# Reshaping a nanobody against a bacterial DUF1801 protein

The target was a bacterial protein containing DUF1801, a domain of unknown function, and the sequence used may cover only one domain of it. The binding site spanned a short helical stretch, several strands and their neighbouring loops, offering a mix of aromatic, polar and positively charged side chains.

Target sequence: MPMWSSAMVDSVEEFLDDYAPEVRALALGLRALVRKVVPDAAEKLHRPWRTIAYGRTRKFCAIAPHQAWVNLQFHNGATLEDPTGLLEGTGKSMRHVKVTTLADLEDERVATLLRQAAEGAA

The binder was a 123-residue nanobody with three binding loops, CDR1, CDR2 and CDR3.

Starting nanobody: QVQLQESGGGLVQAGGSLRLSCTTSGLTSSIYAMSWFRQAPGEEREFVGAILLEYGSTDYADSVKGRFTISRDNAKNTFYLQMNSLKTEDTAVYYCAAANYNVPYDPEDFDYWGQGTQVTVSS

In silico complex, binder last:
């Protein structure tokens, strides 16, 4: 079969086929947002842990789909400026934004949190 | 308030088996992972294995894969670590830990820890 390029299977898209279409759409929307805001981030799928992780020198966020929503997790979330209280969580360092609708992806404060997190991981 | 308590440690001969328990209280619906870690003297805590609570999937460190198994008894609020074919290098204090996130491998990503239980494997 000379020189036909086949479509490469995107492992993240294949992984997300396990999820309801609504959850899949949210996760793909977050993936696109991370790539837009932090185009140099390395992406790694951790299949056993069901996360799509992002890093530069250090990891800074991950997309964690659940049954009916998606969390955008911030590794050092406790250090991020969050004056409107968008972040949830009570642990030592990790925080998340809970994404339940496509409209949540339009919130400019999510992009602002992503920029802060990526800057701390440079 | 999340509380974790390990038990079941002790002295066992190499090749033997031991079952550790992690009794839990106060777990919330936002706890997504339970992990076992271990620490030998003078070493950092190392990942042993974990279970995702939402899906029941498990993962293990290469050094214990095939020998150790995590299981759960919801009626008793208890997680177990079944350790078979024990080796002297398995000697350590074993900890259970819980996290609000699906982050299995780095102790820094876990928010809640038990006190630990000593496992000693003699030759």

Nothing here was made or assayed in a laboratory, so every structure and binding effect is a prediction. Numbering runs sequentially along each chain and follows no antibody scheme. In each round, a script mutated the running best and the variant was compared with it. All mutations were in the nanobody, and target residues are labelled as such.

## CDR3 near target W49 and M94

Round 1 tried P104→W, and predicted binding was essentially unchanged. The proline had rested against target W49. Tryptophan kept that contact and also reached target H46, while the nanobody's Y105 lost its hydrogen bond to target W49. The gain and loss may have cancelled, and proline stayed.

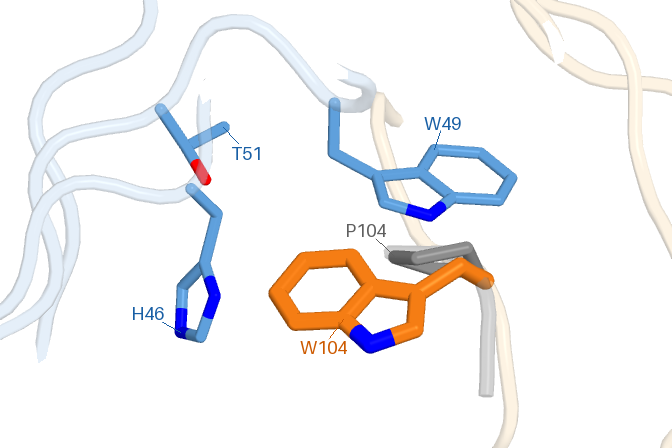
P104→W beside target H46, W49 and T51, with the old side chain in gray, the new one in orange and target residues in blue. The close-ups each come from a single predicted structure, whose polar contacts are dashed; the text goes by what most predictions agree on, which may be fewer bonds.

With D109→Q in round 2, the design ranked about the same. Aspartate had formed a salt bridge with target K59, hydrogen-bonded to target H75 and leaned on target M94. Uncharged glutamine kept only the methionine contact, while the nanobody's A33 came up against target W49. The polar links apparently added little, as can happen when water competes for charged groups. The mutation was not kept.

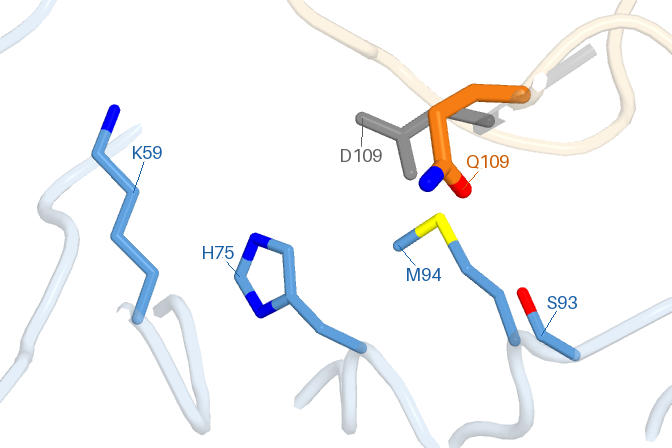
D109→Q with target K59, H75, S93 and M94.

Y105→K, in round 3, made no real difference to predicted binding. Tyrosine had both touched and hydrogen-bonded to target W49. Lysine, whose long hydrocarbon stem can lie along an aromatic ring, preserved the touch without the bond. That bond seemed dispensable, and the starting design remained the running best.

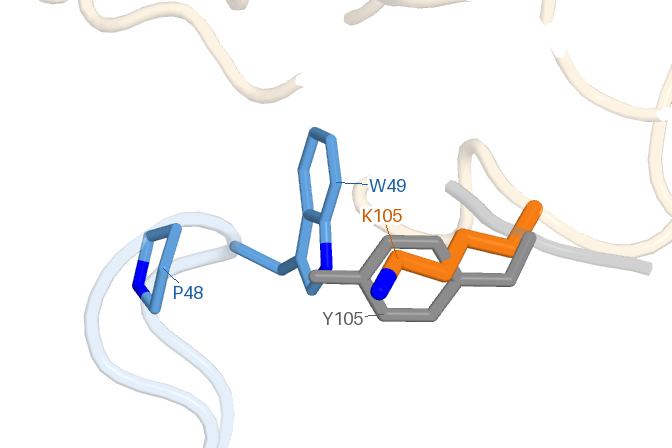
Y105→K next to target P48 and W49.

## CDR1 beside target H66

Round 4 brought Y32→I, which left the ranking about level. The tyrosine ring had lain against target H66 and W69, whereas the shorter isoleucine only grazed target H66. Losing those aromatic contacts cost little, suggesting that they were peripheral. Tyrosine was retained.

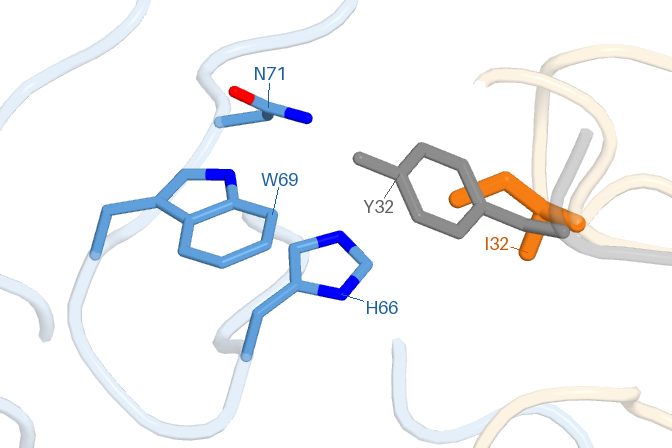
Y32→I near target H66, W69 and N71.

In round 5, I31→T improved predicted binding. Isoleucine had made no lasting contact with the target, but threonine settled against target H66, which the nanobody's Y32 no longer touched. A smaller, more polar side chain plausibly suited this histidine-lined edge better than a purely hydrophobic one. The variant became the running best.

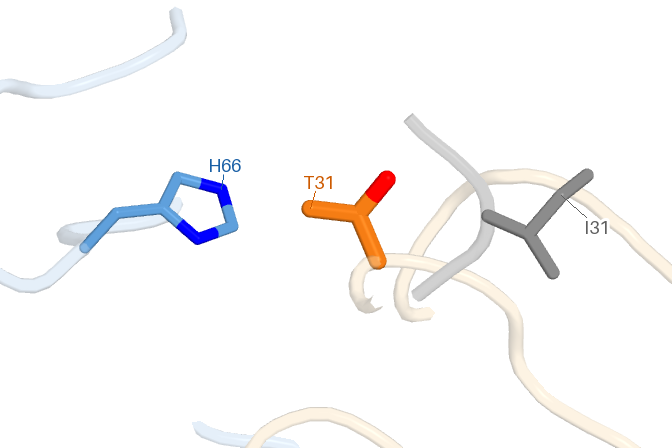
I31→T alongside target H66.

## CDR2 and its flanking loops, from target P48 to Q67

The modelled interaction became much weaker with L52→V in round 6. Both side chains touched target W49. Elsewhere in the nanobody, Y32 regained target H66 and D109 slipped off target M94. These small shifts did not explain so large a drop, though valine, shorter and branched closer to the backbone, may have filled the space less well. Leucine stayed.

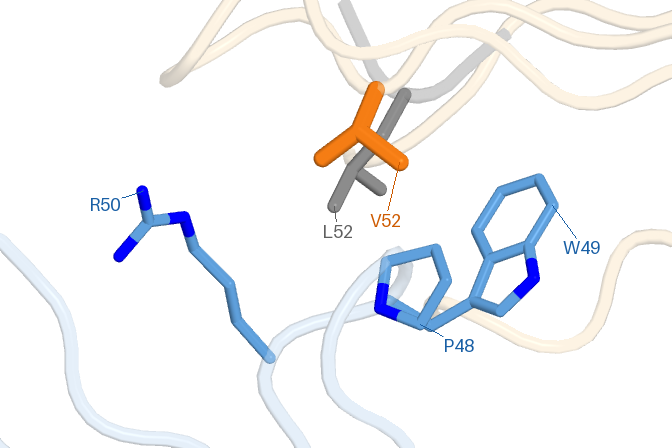
L52→V with target P48, W49 and R50.

Round 7 tested S57→N, and the variant ranked on a par with the running best. Serine and asparagine each hydrogen-bonded to the backbone of target P48, so either small polar residue seemed able to do this job. The nanobody's D109 lost its salt bridge to target K59, again at no evident cost. Serine was kept.

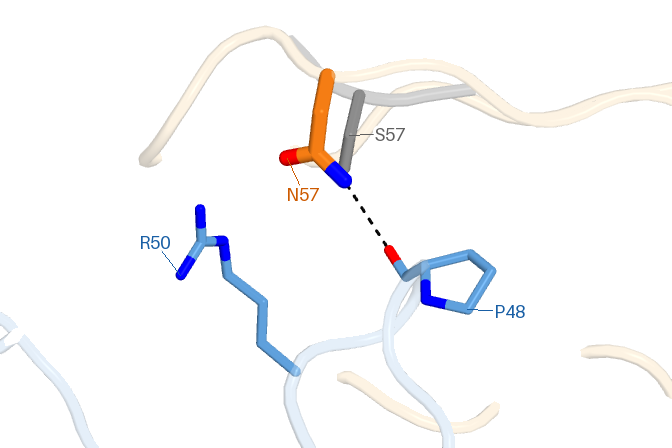
S57→N near target P48 and R50.

Round 8 combined Y55→F in CDR2 with D106→G and D109→L in CDR3, and predicted binding was stronger. Y55 had lain against target R50 and hydrogen-bonded to the backbone of target P65. Phenylalanine, lacking the hydroxyl, gave up that bond but touched both target R50 and Y19. D106 had only brushed target K59 and H75, and glycine made no stable contact. L109 dropped the aspartate's links to target K59 and H75 while staying against target M94, a natural partner for a hydrophobic side chain.

The nanobody's D59 also gained a hydrogen bond to target W49, and its N102 moved off target T51. Trading polar groups for nonpolar ones may have lowered the cost of shedding water, but no single mutation could be credited. All three were carried forward.

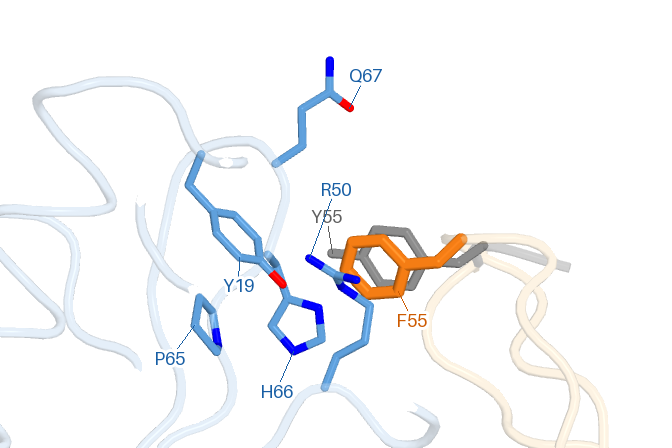
Y55→F among target Y19, R50, P65, H66 and Q67.

T31→Q, L52→D and E54→F came together in round 9, and the design ranked far worse. Beforehand, T31 had touched target H66, L52 had nestled against target W49 and R50, and E54 had hydrogen-bonded to target H66 and the backbone of target Q67. The variant could not be placed reliably on the target, so its contacts were unknown. A charge in place of leucine and a ring in place of a hydrogen-bond acceptor were both plausible causes, and the set was discarded.

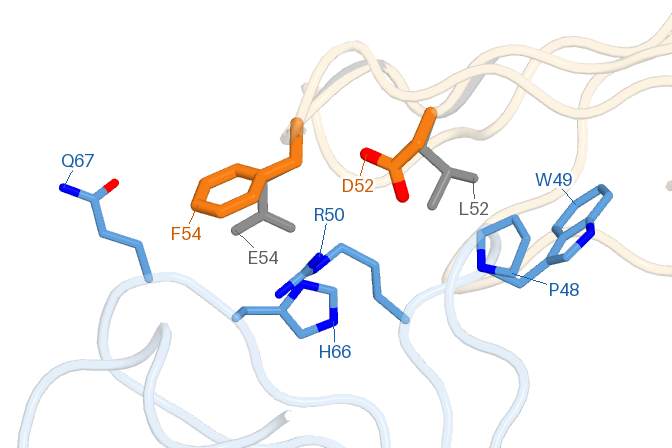
L52→D and E54→F, laid onto the earlier design's pose, with target P48, W49, R50, H66 and Q67.

In round 10, D59→P reduced predicted binding. Proline still sat against target P48 and W49 but could not supply the aspartate's hydrogen bond to the tryptophan. The nanobody's N102 lost its bond to the backbone of target W49, and its T31 left target H66. New contacts from its Y32 and F55 to target H66, and from its E54 to target Q67, did not compensate. The missing bond or proline's backbone constraint may have been responsible, and aspartate stayed.

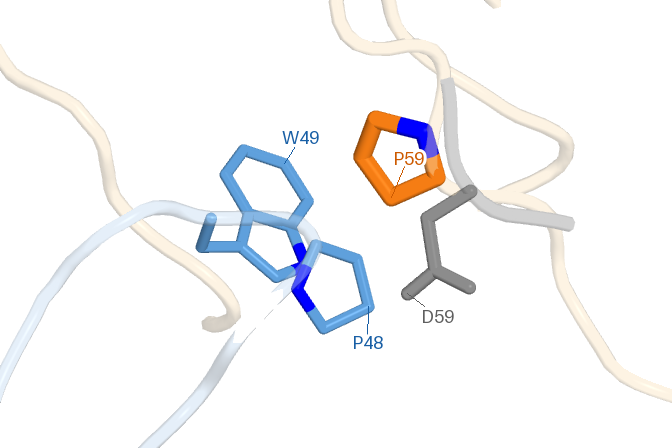
D59→P beside target P48 and W49.

Predicted binding was far weaker after T58→W in round 11. Old and new residues alike made only glancing contact with target P48, and the one loss was between the nanobody's T31 and target H66. The contacts left the size of the drop unexplained, although the bulky ring might have disturbed the loop itself. The mutation was dropped.

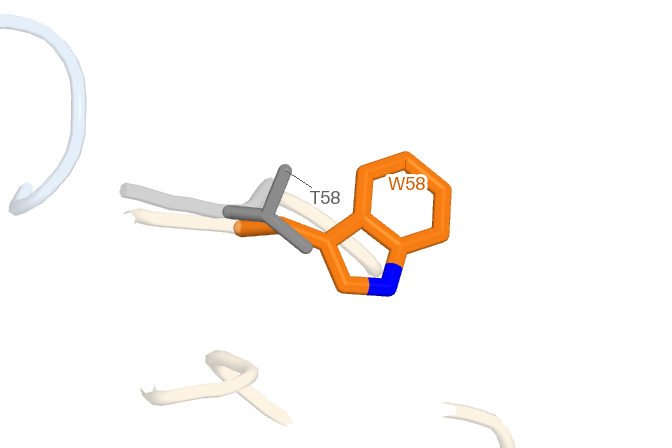
T58→W, with no target residue close enough to be drawn.

Round 12 joined T31→I, F55→Y and N102→F, and the modelled interaction weakened sharply. Isoleucine at 31 lost target H66, which the nanobody's Y32 picked up. Tyrosine at 55 held on to target Y19 and R50 and restored the bond to the backbone of target P65. In CDR3, N102 had hydrogen-bonded to the backbone of target W49 and, through its own backbone, to target Q73. Phenylalanine replaced both bonds with nonpolar contact to target W49 and T51. Undoing round 5 probably contributed, but the effects could not be separated, and none of the mutations was kept.

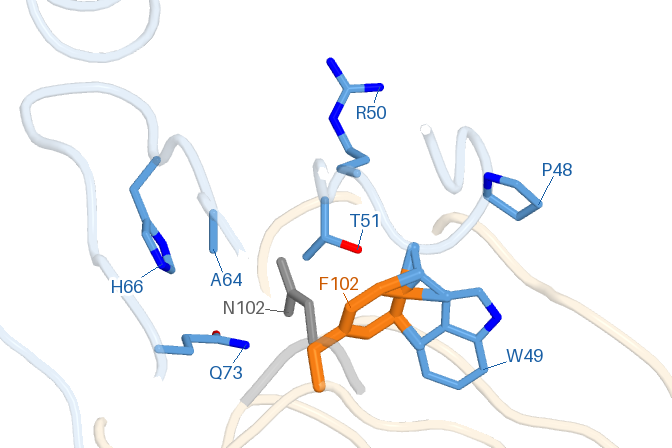
N102→F amid target W49, R50, T51, A64, H66 and Q73.

E54→T ranked far worse in round 13. Glutamate had lain along target H66, hydrogen-bonding to it and to the backbone of target Q67. Threonine, presumably too short to bridge the gap, had no persistent contact. The nanobody's F55 also lost target Y19, and new contacts from its A33 to target W49 and its L109 to target H75 did not make up the difference. Unlike the polar links at position 109, those of E54 appeared to matter, and it stayed.

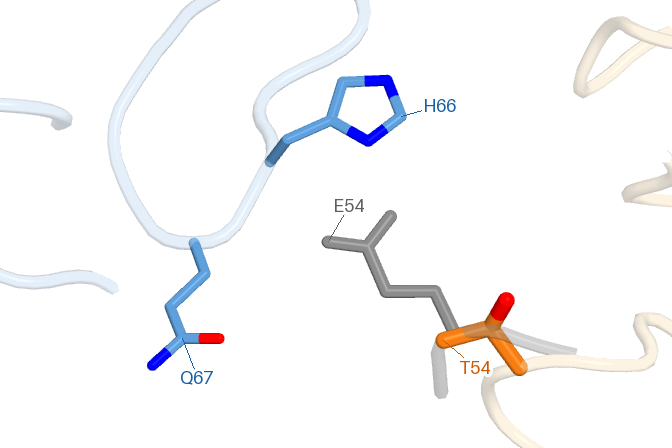
E54→T opposite target H66 and Q67.

## CDR3 and CDR2 between target W49 and M94

Round 14 introduced V103→G, and the modelled interaction got stronger. Valine had pressed against target M94, while glycine only skimmed target W49 and T51. However, the nanobody's Y105 now touched target M94 and hydrogen-bonded to target Q73, while its N102 gave up the bond to the backbone of target W49. Removing the side chain probably gave the loop the room or flexibility to seat the tyrosine. This variant became the running best.

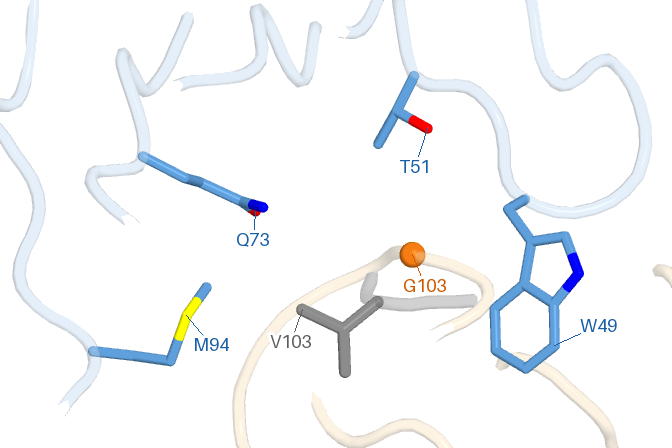
V103→G with target W49, T51, Q73 and M94.

F55→Y, S57→N and L109→E, applied together in round 15, greatly reduced predicted binding. Tyrosine kept the phenylalanine's contacts with target Y19 and R50. Asparagine leaned on target R50 and, unlike in round 7, did not preserve the bond to the backbone of target P48. Glutamate left target M94 for a salt bridge with target K59 and contact with target H75. The nanobody's N102 regained its bond to the backbone of target W49 and reached target T51 and A64. The added contacts did not rescue the design, and no one mutation could be blamed. All were discarded.

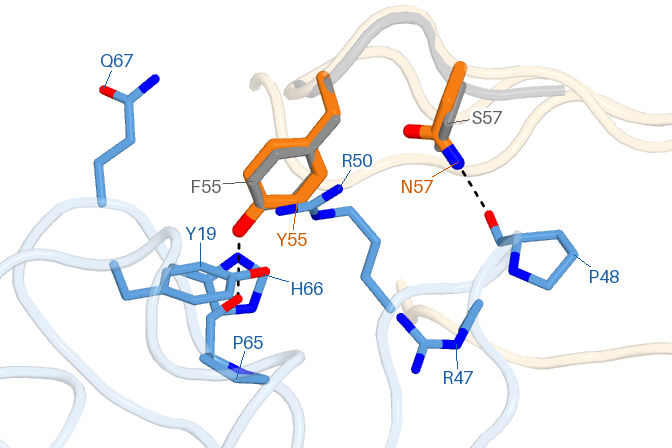
F55→Y and S57→N near target Y19, P48, R50, P65, H66 and Q67.

With L52→P in round 16, predicted binding was much weaker. Proline kept target W49 but lost the leucine's contact with target R50. Other nanobody residues shifted too: T31 left target H66, E54 lost its bond to the backbone of target Q67, and F55 left target Y19. A backbone-to-backbone bond from S57 to target P48 and contact from L109 to target H75 were the only gains. Leucine, which was retained, seemed to hold CDR2 in register as well as fill space.

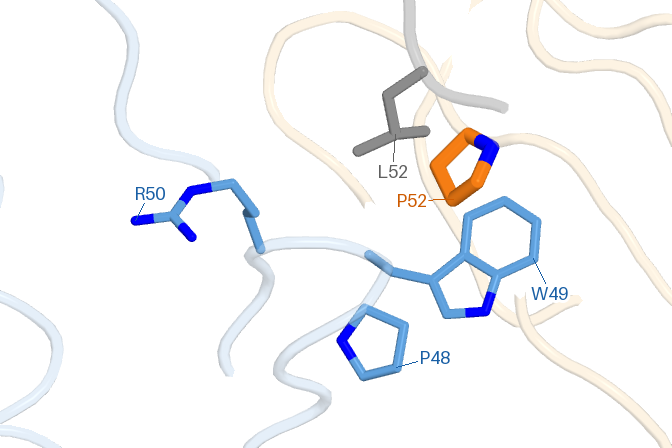
L52→P facing target P48, W49 and R50.

Round 17 made L109→E alone, and the design ranked worse. Leucine had rested on target M94, whereas glutamate merely brushed target H75 and formed no salt bridge. The nanobody's Y105 lost contact with target H75, and its D111 with target G91. Aspartate and glutamine had both reached the methionine earlier, so losing that contact may have mattered more than charge itself. Leucine stayed.

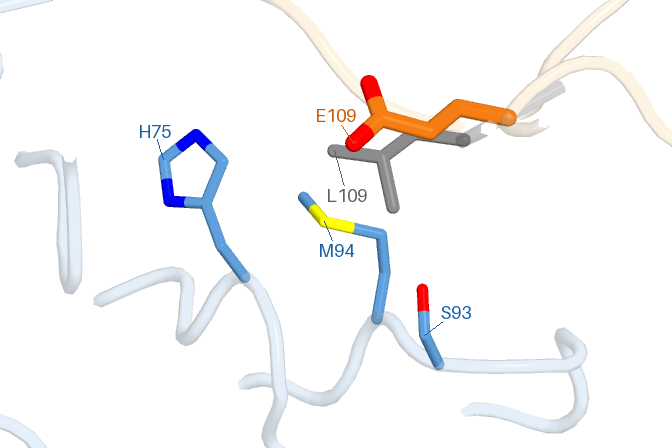
L109→E with target H75, S93 and M94.

## The assembled interface

The best design overall came from round 14 and carried I31→T, Y55→F, V103→G, D106→G and D109→L. It ranked far better than the starting nanobody, and its interface was predicted with confidence.

Final nanobody: QVQLQESGGGLVQAGGSLRLSCTTSGLTSSTYAMSWFRQAPGEEREFVGAILLEFGSTDYADSVKGRFTISRDNAKNTFYLQMNSLKTEDTAVYYCAAANYNGPYGPELFDYWGQGTQVTVSS

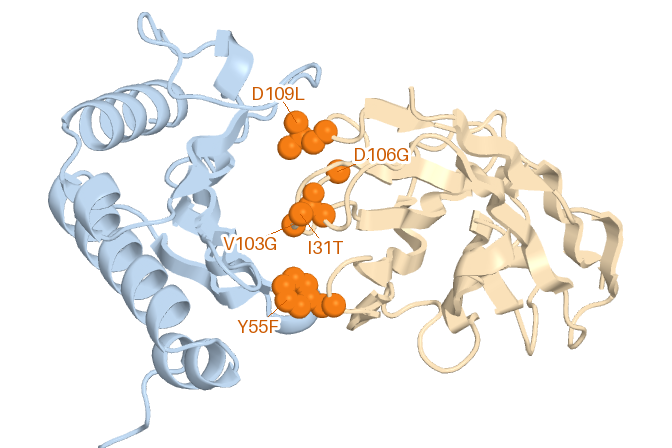
The whole final complex, with the target in pale blue, the nanobody in pale orange and the side chains that differ from the start as orange spheres.

## What this target wants from a binder

The predictions favored a largely nonpolar cradle around target W49, built from the nanobody's F47, A50, L52 and P104, with its D59 adding a hydrogen bond. Position 52 needed leucine among the residues tried. At target H66 and Q67, the models favored a long hydrogen-bond acceptor at nanobody position 54 and a small polar residue at 31. The nanobody's F55 covered target Y19 and R50, though its advantage over tyrosine was never isolated.

Around target M94, the predictions favored glycine at nanobody position 103, apparently making way for Y105, and leucine over glutamate at 109. The nanobody's Y101 lay across target Q73, M94, R95 and H96 in both the starting and final designs, but it was never mutated, so its importance remained untested.

The predictions argued against shortening nanobody residues 52 or 54, placing proline at 52 or 59, and putting tryptophan at 58. They also gave no reason to pursue a salt bridge with target K59 at the expense of contact with target M94.